User: The target is thioredoxin: MVHKVAKKAEFDSILKSHERVAVDFTATWCGPCKMIGPKFEKLAEKYSSIKFIKVDVDENSETSEAHGISAMPTFKFFKNGLEVDKLVGANEGELDKRLLNLASL

The starting nanobody, numbered sequentially along its chain, is: EVQLVESGGGLVQPGGSLTLSCAASGSIVSKSDVAWYRQAPGKKRELVAGITSDDRTVYADSVKGRFTISRDNAKNSVYLQMNSLRAEDTAVYYCAVWAPFIGYKMHWGQGTLVTVSS

Predicted starting complex, target first:
């Protein structure tokens, strides 16, 4: 189950405490975000070495602004607290590919 | 290039009503997710209401029961009906349009000022 992170302080703590983090930046009014969300949840089961979280850009605007989110859905991939990849759009195949790569880093 | 025009802002007394409109070039509104945001002086921009391309709506808790978002595809417009206005509704209101065919990027209007004061 993908944890929704409501505060920037918690988001920053997760980046510090987990080697690999995948983030779904999403919004409630975004149709494709709602379609890809369950697929991200499923992929979290496949990649147990990656911490999966999500951020609602309206609920946690500090985090989304700090990370320059201007499109939805945006997926960001972190290794040891540093962004190593980004995917914009609701493409499950590209999402899986980026997660596989993150798991191998 | 996506062009958004907000209108309908102005000065209104507490308890009053305003209708904001968001019009976009082409048929972009009819195939897009649209949201209204607002930003008061010294405050963060916050979501007010949104409407998906299949007409599902979402509202901030602070406006539920008072504001209604709607779409008119014939006019290529989205409206925000604001009733029972309060001083805390004073803000610049922004229309944001999101569409997959323009790269999933949010496009913002220039904003329209709503002032609720006696």
């Amino acid at each position: 189950m993908v944890h929704k992170v409501a505060k920037k302080a918690e988001f920053d703590s997760i980046l510090k405490s987990h080697e690999r983090v995948a983030v779904d930046f999403t919004a409630t009014w975004c149709g494709p975000c709602k379609m890809i969300g369950p697929k991200f949840e499923k992929l979290a089961e496949k990649y147990s070495s990656i911490k999966f979280i999500k951020v609602d850009v309206d609920e946690n605007s500090e985090t989304s602004e700090a990370h320059g989110i201007s499109a939805m859905p945006t997926f960001k991939f972190f290794k040891n607290g540093l962004e190593v990849d980004k995917l914009v759009g609701a493409n499950e195949g590209e999402l899986d590919k980026r997660l596989l790569n993150l798991a191998s880093l | 290039e996506v062009q958004l025009v907000e209108s309908g802002g102005g000065l209104v007394q507490p308890g009053g009503s305003l209708t904001l409109s968001c019009a976009a070039s082409g048929s972009i509104v009819s195939k897009s997710d649209v949201a209204w945001y607002r930003q008061a002086p010294g405050k963060k921009r916050e979501l007010v209401a949104g409407i998906t391309s299949d007409d599902r709506t979402v509202y901030a808790d602070s406006v539920k029961g008072r504001f209604t978002i709607s779409r008119d595809n014939a006019k290529n417009s989205v409206y925000l009906q604001m009733n029972s206005l309060r001083a805390e509704d004073t803000a610049v209101y922004y229309c944001a349009v999101w569409a997959p065919f323009i790269g999933y990027k949010m496009h913002w209007g220039q904003g329209t000022l709503v002032t609720v004061s006696s």

Expert: All structures and binding outcomes here are computed predictions, not measurements.

User: The starting design has no reliable pose, so its Met106, in CDR3, has no assignable contacts. Is the p.Met106Trp candidate predicted to be the better binder?

Expert: No, predicted worse. Its placement is also uncertain, so contacts cannot explain the loss.

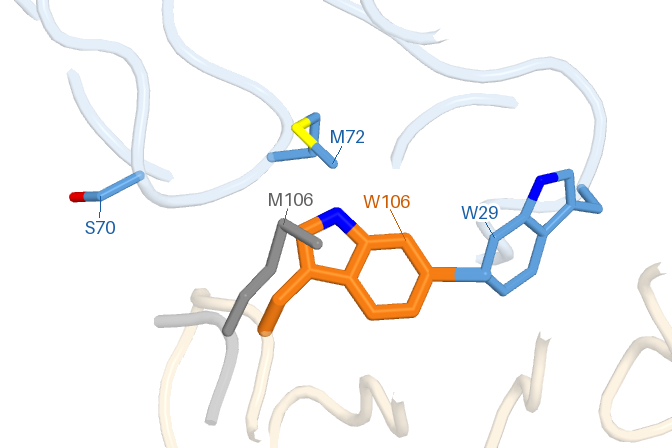
Around p.Met106Trp, the old side chain is gray, the new one orange, and target Trp29, Ser70 and Met72 blue. In every panel, a dashed line is a polar contact in that particular model; the text counts only contacts that most of the models share.

User: Would p.Tyr104Leu, in the same unplaced loop, leave binding unaffected?

Expert: Yes, essentially unaffected in the prediction. Trading the aromatic ring for a branched aliphatic group leaves the pose unresolved, and the starting design remains the parent.

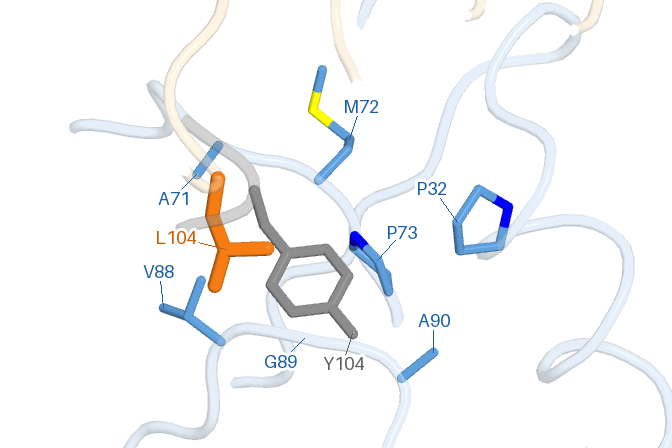
The p.Tyr104Leu site is shown with target Pro32, Met72, Val88 and Gly89.

User: Is binding better after p.Trp98Leu + p.Lys105Gly, which shrinks two CDR3 residues with unknown partners?

Expert: It's predicted to be worse. No dependable pose emerges, and neither substitution can be blamed alone.

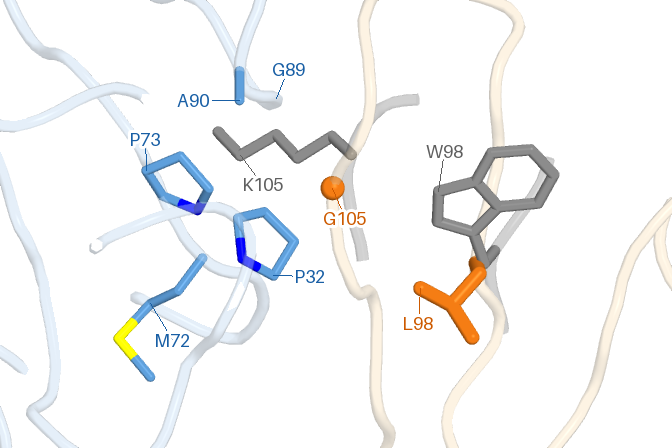
For p.Trp98Leu + p.Lys105Gly, the parent is overlaid on the candidate's pose near target Pro32, Met72 and Pro73.

User: Binder Gly103 likewise has no defined contacts. Is binding preserved with p.Gly103Phe?

Expert: No, predicted binding is reduced. With the docking still uncertain, the reason is unclear.

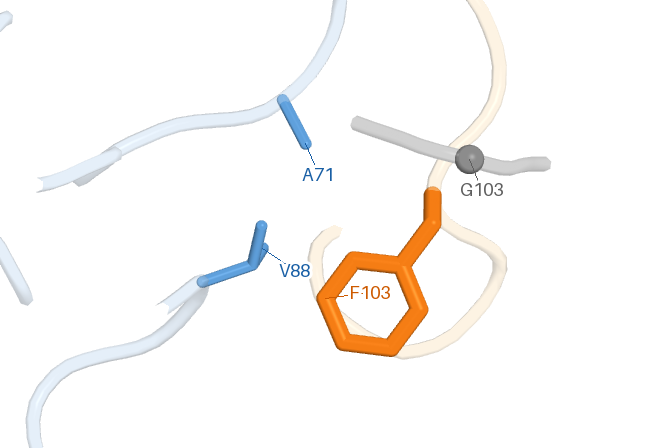
For p.Gly103Phe, the parent is overlaid on the candidate's pose beside target Ala71 and Val88.

User: Up, down, or flat: binding after p.Gly103Glu, which puts a negative charge there instead?

Expert: Flat, as modelled, and still without a trustworthy pose. Losing glycine apparently need not be costly in itself.

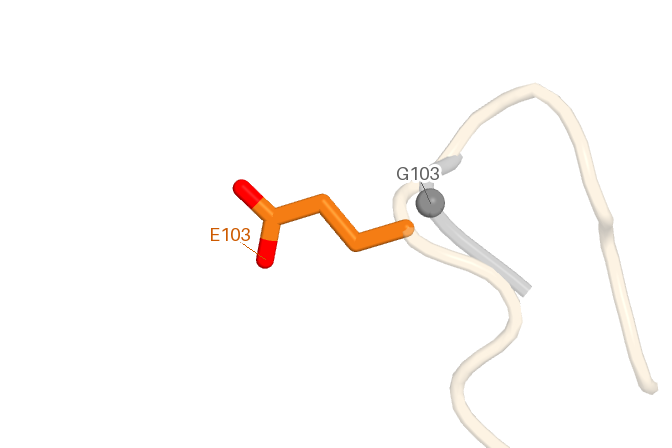
The p.Gly103Glu site has no target residue close enough to draw.

User: Which way does affinity move with p.Val58Tyr + p.Tyr104Ile, at CDR2 and CDR3 positions with no established partners?

Expert: Downward, by prediction. There are no reliable contacts to separate the two effects, and the parent stays.

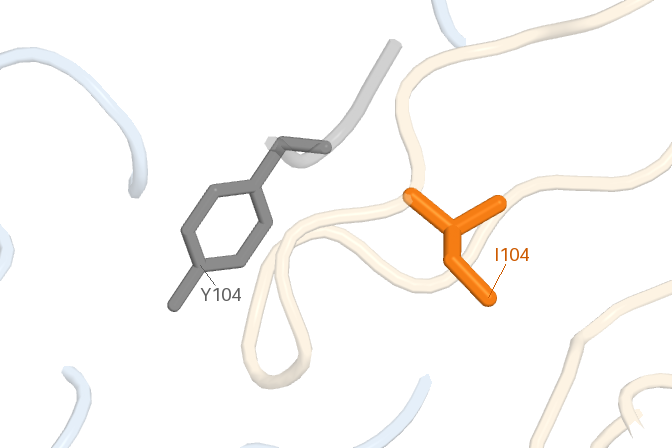
For p.Tyr104Ile, the parent is overlaid on the candidate's pose, with no target residue near enough to draw.

User: Is p.Tyr104Phe + p.Lys105Arg, a conservative pair in the unplaced CDR3, predicted to give the better binder?

Expert: Yes, predicted better, and this becomes the parent. A credible pose appears: binder Phe104 lies against target Val88 and Gly89 and forms a backbone-to-backbone hydrogen bond with target Met72. Binder Arg105 only grazes target Ser70 and Ala71. The substitutions arrive together, so neither takes the credit alone.

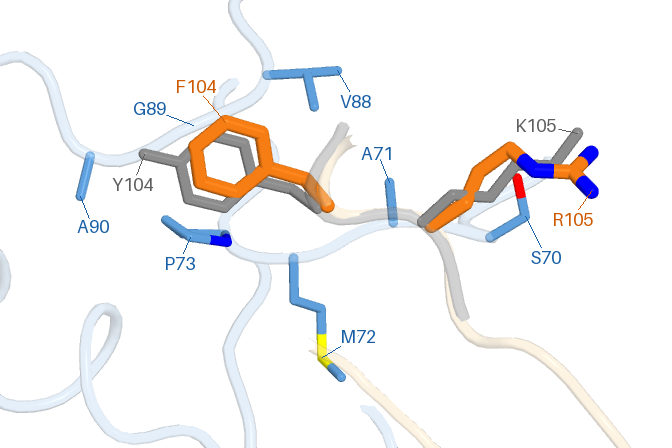
The p.Tyr104Phe + p.Lys105Arg pair is shown with target Ser70, Ala71, Met72, Val88 and Gly89.

User: In this parent, Trp98 rests against target Trp29, Cys30, Pro32 and Met72 and hydrogen-bonds to that methionine's backbone. Would p.Trp98Leu leave binding unaffected?

Expert: No, predicted binding rises greatly, and the substitution is carried forward. Leu98 keeps target Trp29, Cys30 and Met72 but gives up Pro32 and the hydrogen bond. Binder Asp33 now reaches target Cys30, while binder Phe104 gains target Pro32 and loses Val88. The smaller hydrophobic side chain may let its neighbors settle closer. The same substitution was part of an earlier losing pair, so context seems to matter.

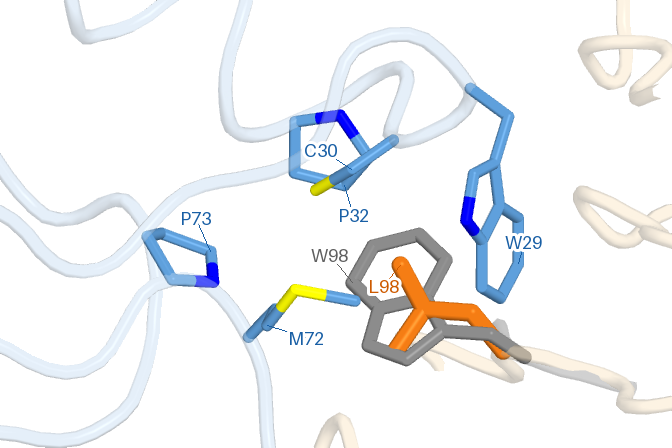
The p.Trp98Leu site is shown with target Trp29, Cys30, Pro32 and Met72.

User: Binder Asp33, in CDR1, touches target Trp29 and Cys30 and hydrogen-bonds to the backbone of target Gly31. Is binding better after p.Asp33Lys, or not?

Expert: Not. It's predicted to be far worse, and the nanobody can no longer be placed with confidence. Aspartate probably accepts a hydrogen bond from the backbone amide, which the longer, positive lysine side chain cannot do.

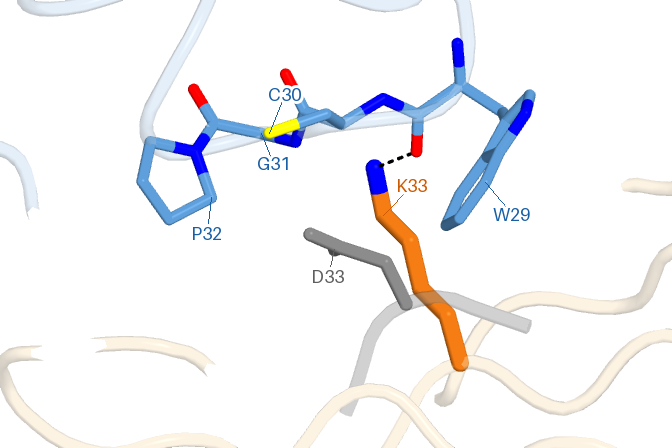
The p.Asp33Lys site is shown with target Trp29, Cys30, Gly31 and Pro32.

User: Binder Ile102, in CDR3, makes no consistent contact with the target. Is binding preserved with p.Ile102Leu?

Expert: Preserved and improved in the prediction, making this the new parent. Leu102 also lacks a regular partner, but binder Leu98 now meets target Pro32. Moving the side chain's branch point away from the backbone may ease the loop's shape, though direct contacts don't explain the gain.

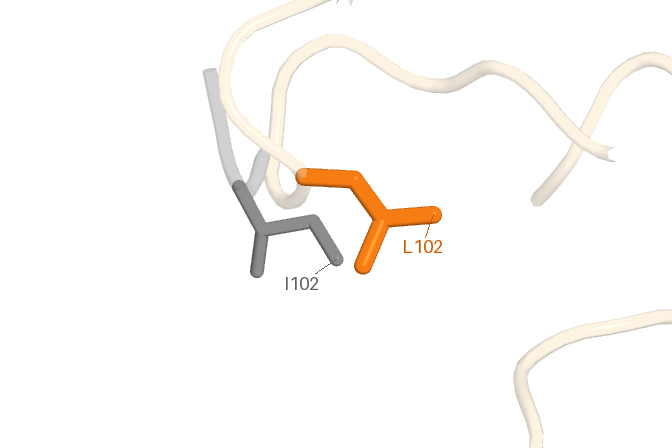
The p.Ile102Leu site appears without target residues, none being close enough to draw.

User: Binder Arg105 now hydrogen-bonds to target Ser70. Up, down, or flat after p.Arg105Asn?

Expert: Computed binding is flat. Asn105 merely brushes target Ser70 and Ala71, suggesting that the hydrogen bond and positive charge add little. The parent keeps arginine.

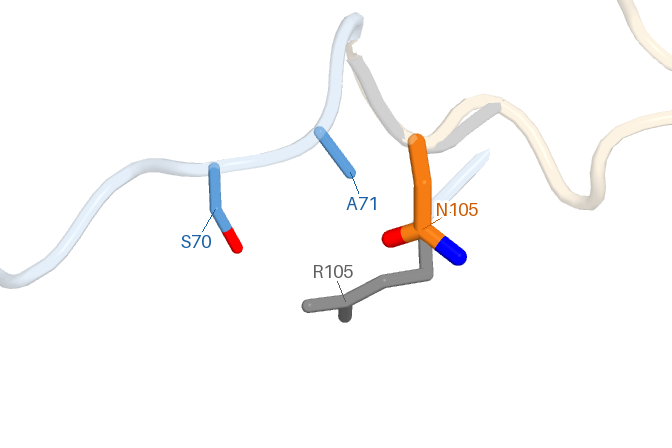
The p.Arg105Asn site is shown beside target Ser70 and Ala71.

User: Binder Phe104 currently sits against target Pro32, Met72, Val88 and Gly89, with its backbone bond to Met72. Which way does affinity move with p.Phe104Tyr?

Expert: Nowhere; predicted affinity stays put. Tyr104 makes the same contacts, so the hydroxyl seems tolerated, and phenylalanine stays. Since position 105 is also tolerant in this parent, the earlier gain from changing both has no simple explanation.

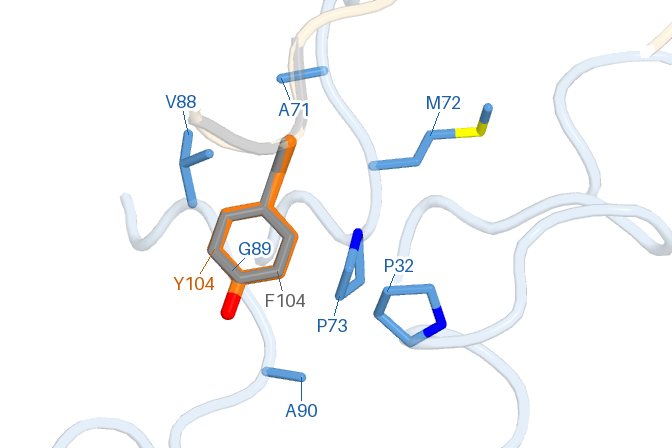
The p.Phe104Tyr site is shown with target Pro32, Met72, Val88 and Gly89.

User: Binder Gly50, in CDR2, makes only glancing contact with target Trp29. Is p.Gly50Leu predicted to bind better?

Expert: No, predicted far worse. The nanobody docks differently, with its Leu50 against target Glu10 and Ser13. Glycine probably leaves room for target Trp29 that leucine would fill.

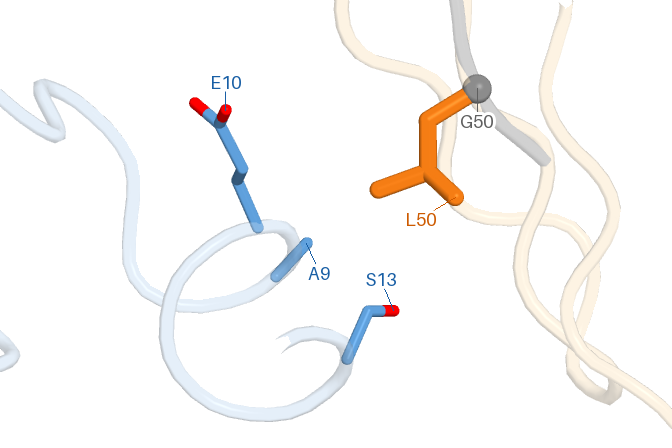
For p.Gly50Leu, the parent is overlaid on the candidate's pose near target Ala9, Glu10 and Ser13.

User: Binder Asp33 still meets target Trp29, Cys30 and the Gly31 backbone. Would p.Asp33His leave binding unaffected?

Expert: No, binding is expected to drop steeply. His33 lies against target Trp29, Gly31 and Pro32 without the hydrogen bond, and binder Val58 loses target Thr28. Together with the lysine result, this suggests that the site prefers a short, negatively charged acceptor.

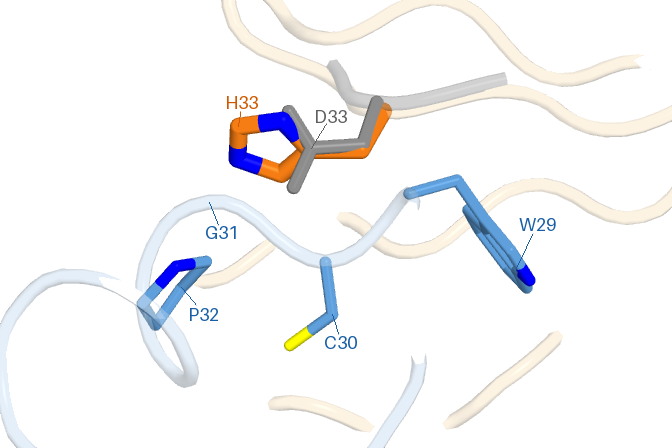
The p.Asp33His site is shown with target Trp29, Cys30, Gly31 and Pro32.

User: Binder Gly50 skims target Trp29, while binder Leu98 contacts target Trp29, Cys30, Pro32 and Met72. Is binding better after p.Gly50Tyr + p.Leu98Phe?

Expert: No, it's modelled as far worse, with no reliable pose. Crowding around target Trp29 would fit the earlier results at both positions, but this pair cannot show which ring is responsible.

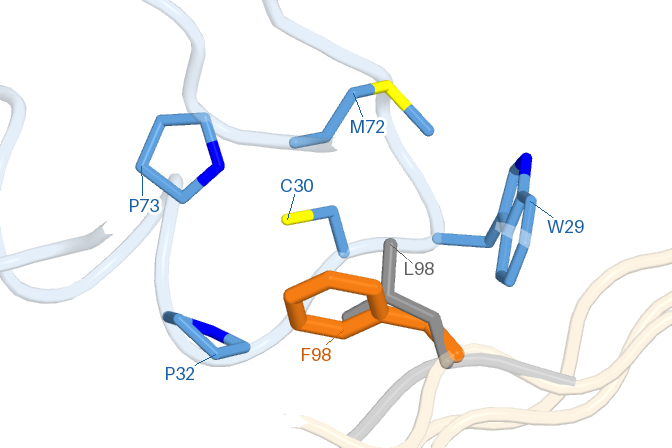
For p.Leu98Phe, the candidate is overlaid on the parent's pose near target Trp29, Cys30, Pro32 and Met72.

User: Binder Val34, in CDR1, hardly reaches target Trp29. Is binding preserved with p.Val34Ser?

Expert: Yes, essentially preserved in the prediction. Ser34 makes equally faint contact, suggesting that this side chain contributes little. Binder Ala96 gains contact with target Trp29 without evident benefit, and the parent is unchanged.

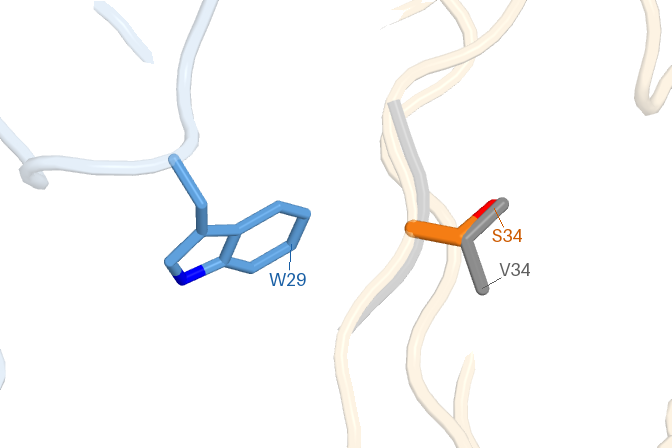
The p.Val34Ser site is shown with target Trp29.

User: Which design comes out best overall?

Expert: The one carrying p.Trp98Leu + p.Ile102Leu + p.Tyr104Phe + p.Lys105Arg. It has a confidently modelled interface and is predicted to bind far better than the start.

Its sequence is: EVQLVESGGGLVQPGGSLTLSCAASGSIVSKSDVAWYRQAPGKKRELVAGITSDDRTVYADSVKGRFTISRDNAKNSVYLQMNSLRAEDTAVYYCAVLAPFLGFRMHWGQGTLVTVSS

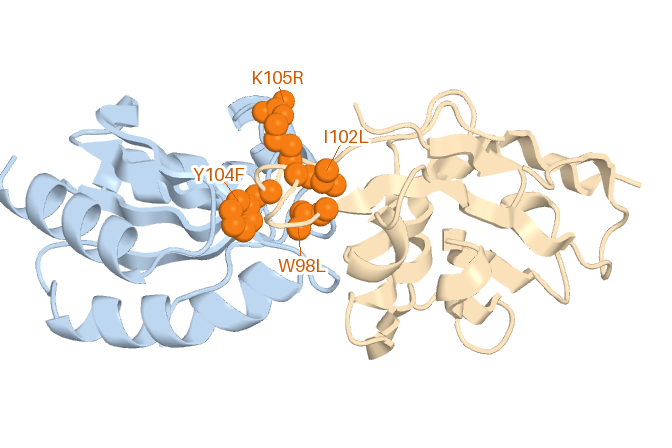
The whole final complex shows the target in pale blue and the binder in pale orange, with side chains that differ from the start as orange spheres.

User: What does this target want from a binder?

Expert: The predictions favor a largely hydrophobic cradle for target Trp29, built from binder Ala35, Tyr37, Leu47, Val58, Leu98 and Met106, with Gly50 apparently leaving room. The framework contributes too: binder Tyr37 hydrogen-bonds to target Trp29 and Asp58.

They also favor aspartate at binder position 33 for the target's Gly31 backbone, and leucine over tryptophan at position 98. Binder Phe104 and Met106 pair backbone to backbone with target Met72 and Ser70, respectively, and phenylalanine or tyrosine at 104 covers target Pro32, Val88 and Gly89. Leucine at binder position 102 seems to help indirectly, while positions 34 and 105 tolerate serine and asparagine, respectively.

The predictions argue against bulk at binder position 50, lysine or histidine at 33, and choosing a large residue at 98 simply because it touches more of the target.